# Designing an antibody Fv against ClpS

The target is the ATP-dependent Clp protease adapter protein ClpS from an unclassified Rhizobium.

Target sequence: MSDNDIALKPKARSKPKLDRPKLYKVILVNDDFTPREFVIMVLKAVFRMSEETGYRVMLTAHKLGTSVVVVCAKDIAETKAKEAVDFGKEAGFPLMFVTEPEE

Starting Fv, numbered sequentially along each chain: VH: DVQLQESGPGLVKPSQSLSLTCTVTGYSITSGATHNWIRQFPGNKLEWMGYIYSDGDIRYNPSLKSRISITRDTSKNQFFLQLNSVTTEDTATYYCAIKVQAKSYWGQGTLVTVSA VL: DIVLTQSPTIMSVSPGEKVTLTCSASSSVYKFFMYWYQQKPGSSPKVWIYSASNLASGVPARFSGSGSGTSYSLTISSMEAEDAASYFCLQSQLTPGTFGGGTKLELK

This is the structural model for those sequences.
Amino acid sequence: MSDNDIALKPKARSKPKLDRPKLYKVILVNDDFTPREFVIMVLKAVFRMSEETGYRVMLTAHKLGTSVVVVCAKDIAETKAKEAVDFGKEAGFPLMFVTEPEE
Amino acid sequence: DVQLQESGPGLVKPSQSLSLTCTVTGYSITSGATHNWIRQFPGNKLEWMGYIYSDGDIRYNPSLKSRISITRDTSKNQFFLQLNSVTTEDTATYYCAIKVQAKSYWGQGTLVTVSA
Amino acid sequence: DIVLTQSPTIMSVSPGEKVTLTCSASSSVYKFFMYWYQQKPGSSPKVWIYSASNLASGVPARFSGSGSGTSYSLTISSMEAEDAASYFCLQSQLTPGTFGGGTKLELK
């Protein structure tokens, strides 16, 4: 069939994004050993999620391998990720949260 | 079966260092667990001393932080306790223990007496 | 530090009676980090209950654990002679992990 480029809408007036402080994602990484109830407890305790939101985050990590938990300032992201990982360590689970820049 | 066995000298002189080994069988110390030292004083009071986690991360009881060192040898599946500058108040039964998947496994314990 | 308080220090119970041992925490502890240990004279402590309510391997079904927040308990539905021992609670949620002072359970 024709390889004509589908005409796109005329380019809208482009505005540059405002420069912002660099934000970081906290990412829950799925594992096969940490019980679901424990993951949800950590999401509630460290990230202040409701039970319902914690369940959805946990299930997303289970289905897709990872789930974004929160986006925040670097120092806060690293502190909360460490706090969450430490809950797992104290119980002997391989629970993993990592941080990476947003963008 | 996970089994833990403490070994080391049962008598240490004041001001010297106490050194103990925990040998683990039936479980790899690189697999998701805390590897703990706990002691029990005469009179039965129990004190958690510290742990090394499977990734090498270490936590100490603040009361011991200046004197304690916990290390491991993953090739021998062992972890170690060193307690420096001991006094007679460090006389206790010393246990190693691991926590994995919320379950806890302890050794039989070894009595260490600190006396001149 | 989270202080765990076990009272009384000694409890005497007749065979066949229901026993409830309590452990009060100075601040809230998630059940996943609450343990109970049994210790008989001359022996090492043995994990009896983990995660507040799960019986360790080999623990008789007459034992149960319950609780949340700052209040935890170990229950024996019917006291037997072999249950006479000291029982310690432990929290491992906050460093340093801390033990209760223990309750010595005696057969009356």
């Amino acid at each position: 069939m024709s390889d004509n480029d589908i005409a796109l809408k005329p380019k809208a007036r482009s505005k540059p994004k405002l420069d912002r402080p660099k934000l970081y994602k906290v990412i829950l990484v799925n594992d096969d050993f940490t019980p679901r109830e424990f993951v949800i407890m950590v999401l509630k305790a460290v990230f202040r999620m409701s039970e319902e939101t914690g369940y959805r985050v946990m299930l997303t990590a289970h289905k897709l391998g990872t789930s974004v938990v929160v986006v925040c300032a670097k120092d806060i992201a690293e502190t909360k990720a460490k706090e969450a990982v430490d809950f797992g360590k104290e119980a002997g689970f391989p629970l993993m949260f990592v941080t990476e820049p947003e963008e | 079966d996970v089994q833990l066995q403490e070994s080391g000298p049962g008598l240490v002189k004041p001001s010297q260092s106490l050194s103990l080994t925990c040998t683990v069988t039936g479980y790899s110390i690189t697999s998701g667990a805390t590897h703990n030292w706990i002691r029990q004083f005469p009179g039965n009071k129990l004190e958690w001393m510290g742990y090394i986690y499977s990734d090498g991360d270490i936590r100490y009881n603040p009361s011991l932080k200046s004197r304690i060192s916990i290390t491991r040898d993953t090739s021998k599946n062992q972890f170690f306790l060193q307690l420096n500058s001991v006094t007679t108040e460090d006389t206790a039964t010393y246990y190693c223990a691991i926590k994995v998947q919320a379950k806890s496994y302890w050794g039989q314990g070894t009595l260490v007496t600190v006396s001149a | 530090d989270i202080v765990l308080t076990q009272s009384p220090t000694i409890m005497s119970v007749s065979p066949g009676e229901k026993v409830t041992l309590t452990c009060s925490a100075s601040s809230s502890v998630y059940k996943f980090f609450m343990y109970w240990y049994q210790q008989k004279p001359g022996s090492s402590p043995k994990v009896w209950i983990y995660s507040a309510s799960n019986l360790a391997s080999g623990v008789p079904a007459r034992f149960s654990g319950s609780g949340s927040g700052t209040s935890y308990s170990l229950t024996i539905s019917s006291m037997e002679a072999e249950d006479a021992a000291s029982y310690f609670c432990l929290q491992s949620q906050l460093t340093p992990g801390t033990f209760g002072g223990g309750t010595k359970l005696e057969l009356k």

Every structure and effect described here comes from computational prediction, not from measurement.

## CDR-H3 and CDR-L3

If H:A102H and L:S92I are engineered into the starting binder, the target is predicted to find it a far looser partner. (H: and L: mark the heavy and light chains; unprefixed residues are the target's.) Originally, H:Ala102 in CDR-H3 makes a backbone hydrogen bond with Ala91, while L:Ser92 in CDR-L3 grazes Glu90. The mutant has no reliable pose, and either larger side chain could be responsible.

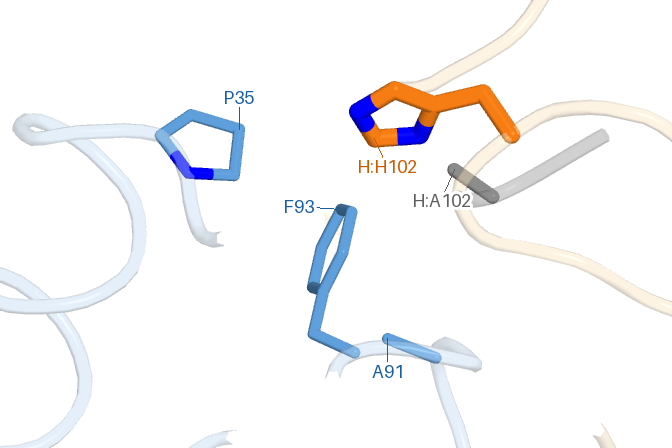
H:A102H near Pro35, Ala91 and Phe93, with the old side chain gray, the new one orange and target residues blue. In every panel, a dashed line is a polar contact in that particular model; only those that persist from model to model count as bonds in the text.

Variant L:S92L behaves in the model as a severely compromised binder. This mutation alone leaves the pose unresolved. Although serine contributes little contact, its small size may matter beside Glu90, where leucine could crowd the interface.

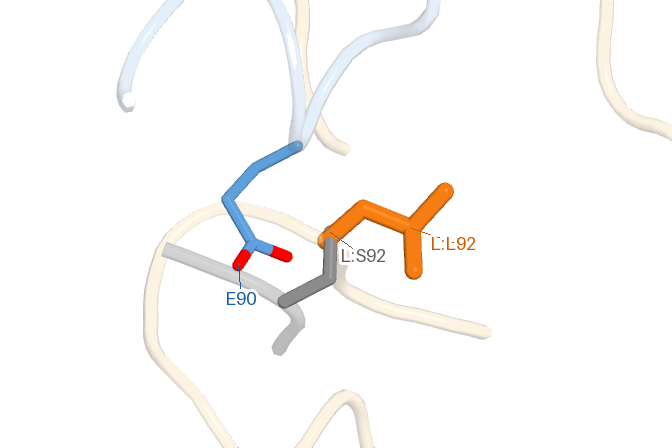
L:S92L beside Glu90.

## CDR-H2 and CDR-L1

The affinity of the H:Y51W, H:R59K mutant is estimated to be higher than that of the starting design, and it becomes the baseline. In CDR-H2, H:Trp51 retains tyrosine's packing and hydrogen bond with Glu90, and its broader ring also reaches Lys89. H:Lys59 keeps arginine's salt bridge to Asp86, adds one to Glu90 and, in this structure, avoids the like charge of Lys82. Either mutation could outweigh L:Phe33's lost contact with Ala91.

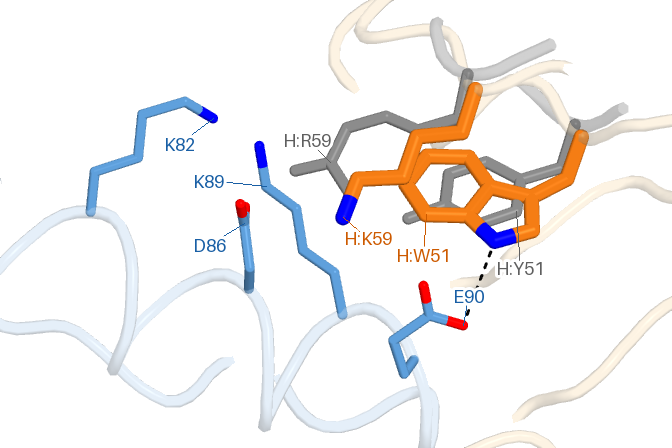
H:Y51W and H:R59K with Lys82, Asp86, Lys89 and Glu90.

The predicted outcome of H:W51Y with L:Y30S is a loss of engagement. Restoring tyrosine gives up the packing on Lys89, although L:Phe33 regains Ala91. In CDR-L1, L:Tyr30 covers Met41 and Ala45, whereas serine reaches only Met41. Both mutations shrink a ring-bearing side chain, so reduced coverage plausibly explains the decline.

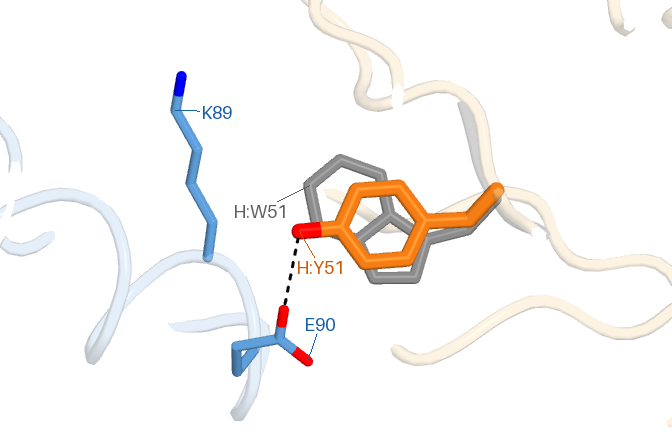
H:W51Y beside Lys89 and Glu90.

With H:D57W, H:A102Y and L:F32W introduced, the target is expected to find the binder a much looser partner. H:Asp57 in CDR-H2 trades salt bridges to Lys82 and Lys89 for packing on Lys82. H:Tyr102 meets Phe93 but loses the backbone bond to Ala91. In CDR-L1, L:Trp32 covers Glu37, Phe38 and Met41, just as phenylalanine does. The missing polar contacts are the likeliest cost.

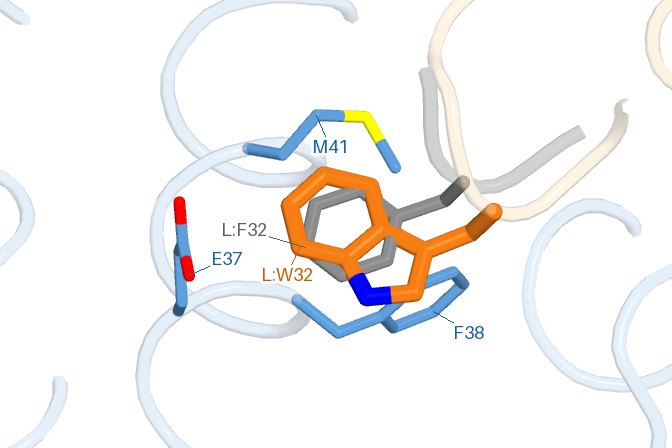
L:F32W against Glu37, Phe38 and Met41.

The mutant combining L:Y30W and L:F32L is modelled as a compromised binder. L:Trp30 holds Met41 but loses Ala45, so a bigger ring does not guarantee wider coverage. L:Leu32 keeps the same neighbors as phenylalanine, perhaps with a poorer fit. Elsewhere, H:Lys59 gains packing on Asp86 while L:Phe33 loses Glu90.

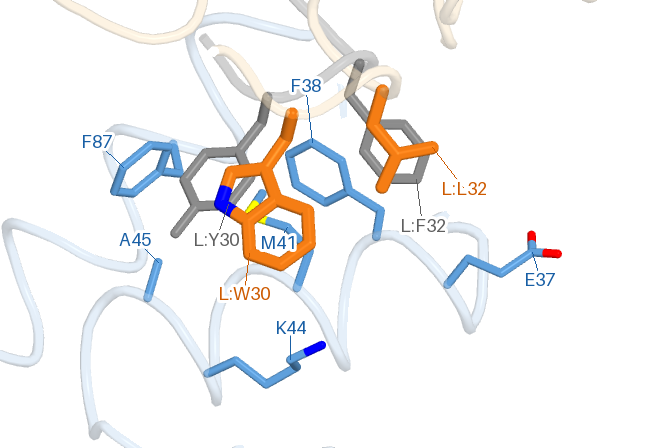
L:F32L and L:Y30W near Glu37, Phe38, Met41, Lys44, Ala45 and Phe87.

For H:D55I with L:S92Y, estimated affinity is lower than the baseline's. Isoleucine cannot replace the salt bridge from H:Asp55, in CDR-H2, to Lys89, and it finds no lasting partner. L:Tyr92 lies against the target's Phe33 and Pro94, instead of near Glu90, in a different binding pose. That shift fits the idea that the original arrangement has little room at L:92.

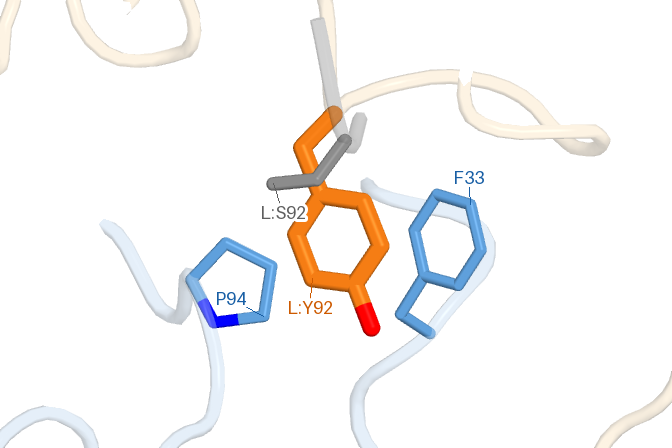
L:S92Y near target Phe33 and Pro94, with the old binder superimposed on the new pose.

Together, H:W51F, H:Y53R and L:F32L bring a large predicted loss of engagement. In the baseline, H:Tyr53 in CDR-H2 rests on Lys89 and hydrogen-bonds to the Phe93 backbone. Arginine would put positive charge near that lysine, and phenylalanine at H:51 cannot hydrogen-bond to Glu90. These explanations remain chemical guesses, because no dependable pose emerges.

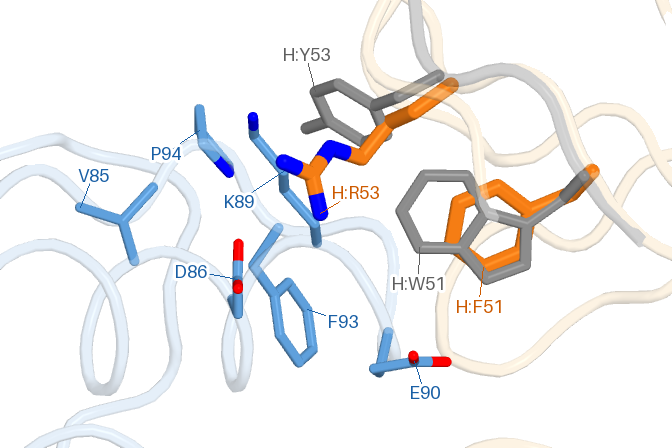
H:Y53R and H:W51F overlaid on the baseline pose near Val85, Asp86, Lys89, Glu90, Phe93 and Pro94.

## CDR-H1 and the target's loop residues

If H:G32F is engineered into the binder, the target is predicted to find it a tighter partner, and this mutant becomes the baseline. Glycine in CDR-H1 only brushes Gly92, whereas phenylalanine settles against the target's Phe33, Phe93 and Pro94. The gain belongs to this single mutation, and probably comes from covering a nonpolar patch that glycine cannot reach.

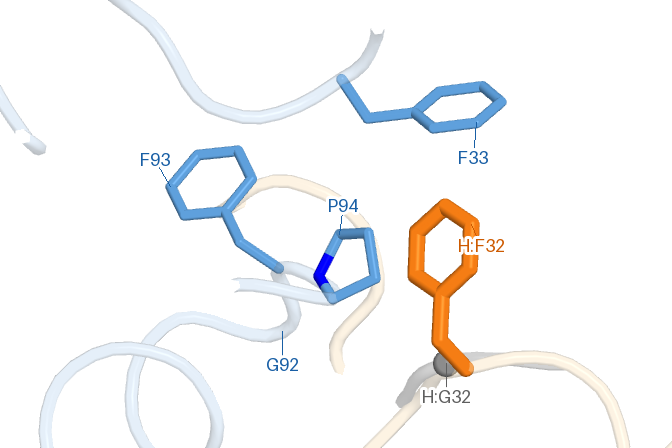
H:G32F with target Phe33, Gly92, Phe93 and Pro94.

Variant H:Y53I, L:F33N is computed to be a badly compromised binder. Isoleucine lacks the ring and hydroxyl that H:Tyr53 offers to Lys89 and the Phe93 backbone. In CDR-L1, small, polar asparagine seems a poor substitute for L:Phe33 against Phe38, Met41 and Phe87. The mutant has no trustworthy pose, and the two effects cannot be separated.

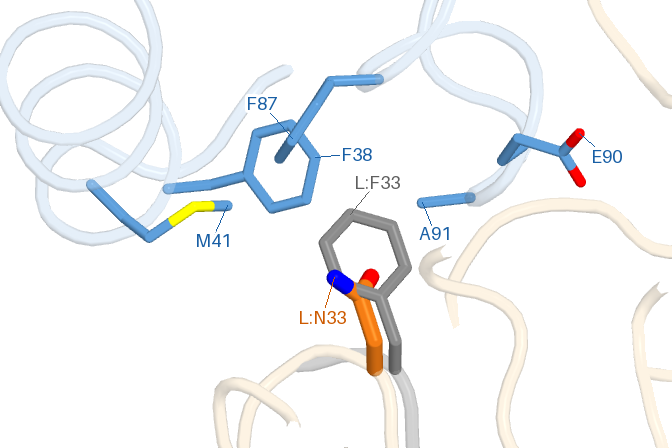
L:F33N overlaid on the baseline pose near Phe38, Met41, Phe87, Glu90 and Ala91.

The H:Y53W, L:T95I, L:G97S mutant has a higher estimated affinity than the baseline, and all three mutations carry forward. H:Trp53 gives up tyrosine's hydrogen bond but spreads across Lys89, Gly92 and Phe93, while H:Phe32 loses contact with Phe93. In CDR-L3, L:Ile95 replaces threonine's hydrogen bond to Glu90 with packing, and L:Ser97 skims Glu90 where glycine has no steady contact. Broader packing may repay the lost bonds, but no one mutation can claim the credit.

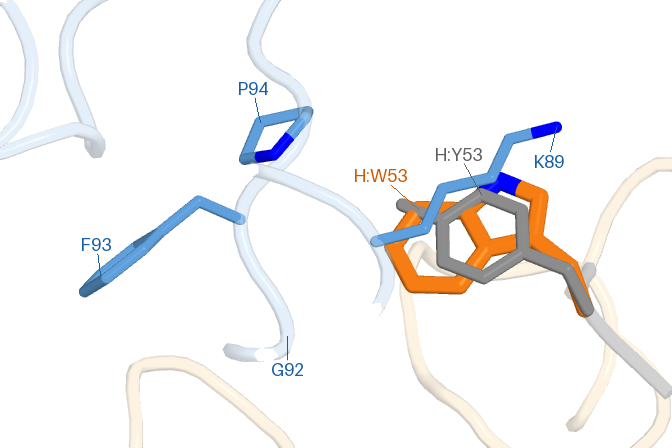
H:Y53W with Lys89, Gly92, Phe93 and Pro94.

## The helical surface and its edges

For H:D57G with L:Y30I, the expected outcome is weaker engagement. Glycine relieves the repulsion between H:Asp57 and Asp86 but sacrifices the salt bridge to Lys89. L:Tyr30 spans Met41, Ala45 and Phe87 in this baseline, while isoleucine, like serine and tryptophan, keeps only Met41. Either loss could matter.

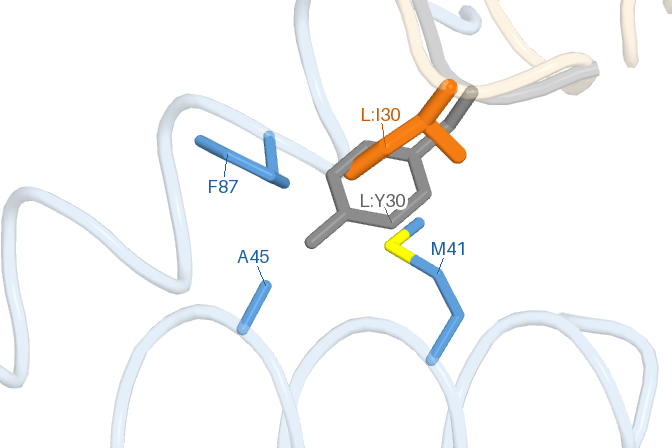
L:Y30I near Met41, Ala45 and Phe87.

Given H:Q101V and L:Y30I, the target is predicted to find the binder a far looser partner. L:Ile30 again reaches only Met41. In CDR-H3, H:Val101 retains Phe93 but loses glutamine's packing on target Phe33 and its backbone bond to Gly92. H:Lys99's packing and H:Ala102's backbone bond with Ala91 also disappear, as does L:Ile95's contact with Glu90. The drop exceeds that of the previous L:Y30I mutant, suggesting that branched valine unsettles CDR-H3.

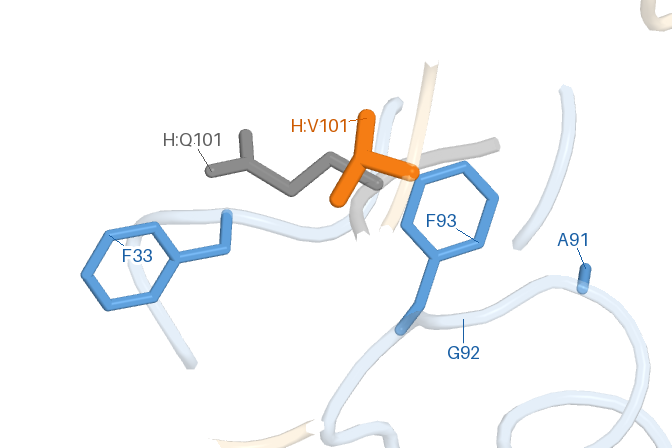
H:Q101V with target Phe33, Ala91, Gly92 and Phe93.

Variant L:F33V behaves computationally as a greatly compromised binder. Phenylalanine bridges Phe38, Met41, Phe87 and Glu90, while valine scarcely reaches Phe38. L:Ile95 also loses Glu90, and a new contact between L:Gln93 and Phe87 does not compensate. Since valine is also nonpolar, this position appears to need the ring's size and shape.

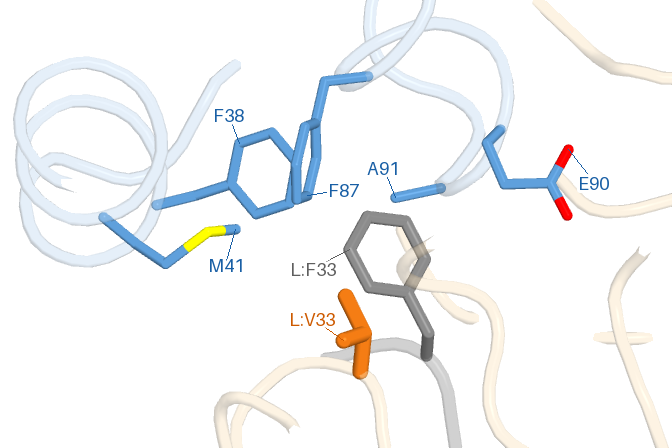
L:F33V with Phe38, Met41, Phe87, Glu90 and Ala91.

The H:K59W mutant's affinity is estimated to be far below the baseline's. H:Lys59 forms a salt bridge with Asp86, despite lying near Lys82 in this structure. Tryptophan makes only glancing contact with both. The charge pair, which the original arginine also supplies, seems worth more than relief from the repulsion.

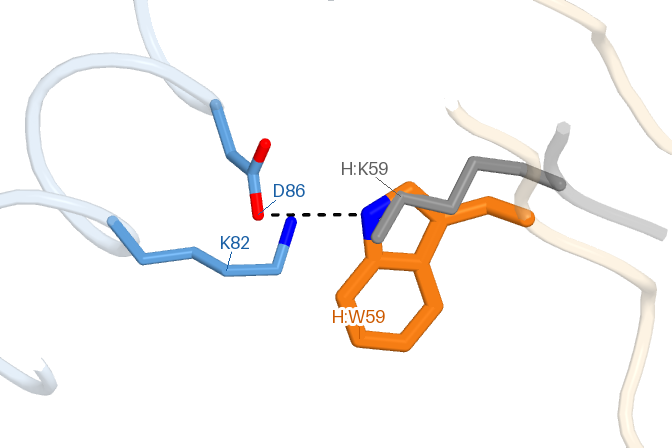
H:K59W beside Lys82 and Asp86.

## The whole interface

The best design carries H:G32F, H:Y51W, H:Y53W, H:R59K, L:T95I and L:G97S. It is predicted to bind far better than the starting Fv, with a confidently modelled interface.

Final sequence: VH: DVQLQESGPGLVKPSQSLSLTCTVTGYSITSFATHNWIRQFPGNKLEWMGWIWSDGDIKYNPSLKSRISITRDTSKNQFFLQLNSVTTEDTATYYCAIKVQAKSYWGQGTLVTVSA VL: DIVLTQSPTIMSVSPGEKVTLTCSASSSVYKFFMYWYQQKPGSSPKVWIYSASNLASGVPARFSGSGSGTSYSLTISSMEAEDAASYFCLQSQLIPSTFGGGTKLELK

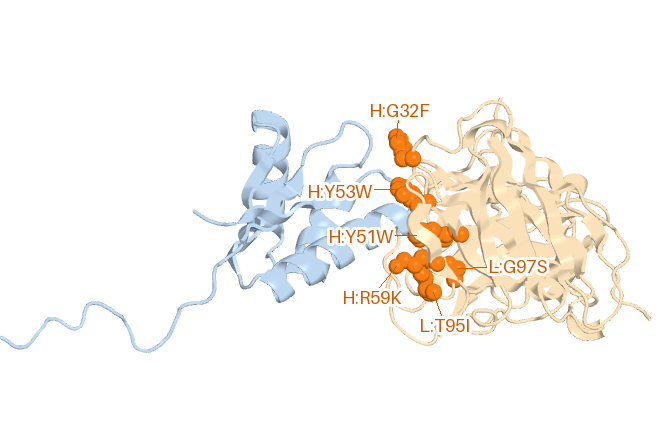
The final complex, with the target pale blue, the binder pale orange and side chains that differ from the start as orange spheres.

The predictions favor aromatic coverage of two patches. On the helices, L:Phe33 lies against Phe38, Met41 and Phe87, supported by L:Tyr30 and L:Phe32. On the loops, H:Phe32 covers target Phe33 and Pro94. Single mutations support the rings at L:33 and H:32. Tryptophans at H:51 and H:53 suit the stretch from Lys89 to Phe93, and L:Ile95 fits against Glu90, although these arrive only in combinations.

The predictions also favor complementary charges: a positive H:59 for Asp86 and, less directly tested, aspartates at H:55 and H:57 for Lys89. H:Gln101 and H:Ala102 appear worth keeping for their backbone bonds to Gly92 and Ala91. The changes to avoid are enlarging L:Ser92, shrinking L:Phe33, trading salt bridges for bulk and disturbing the CDR-H3 backbone.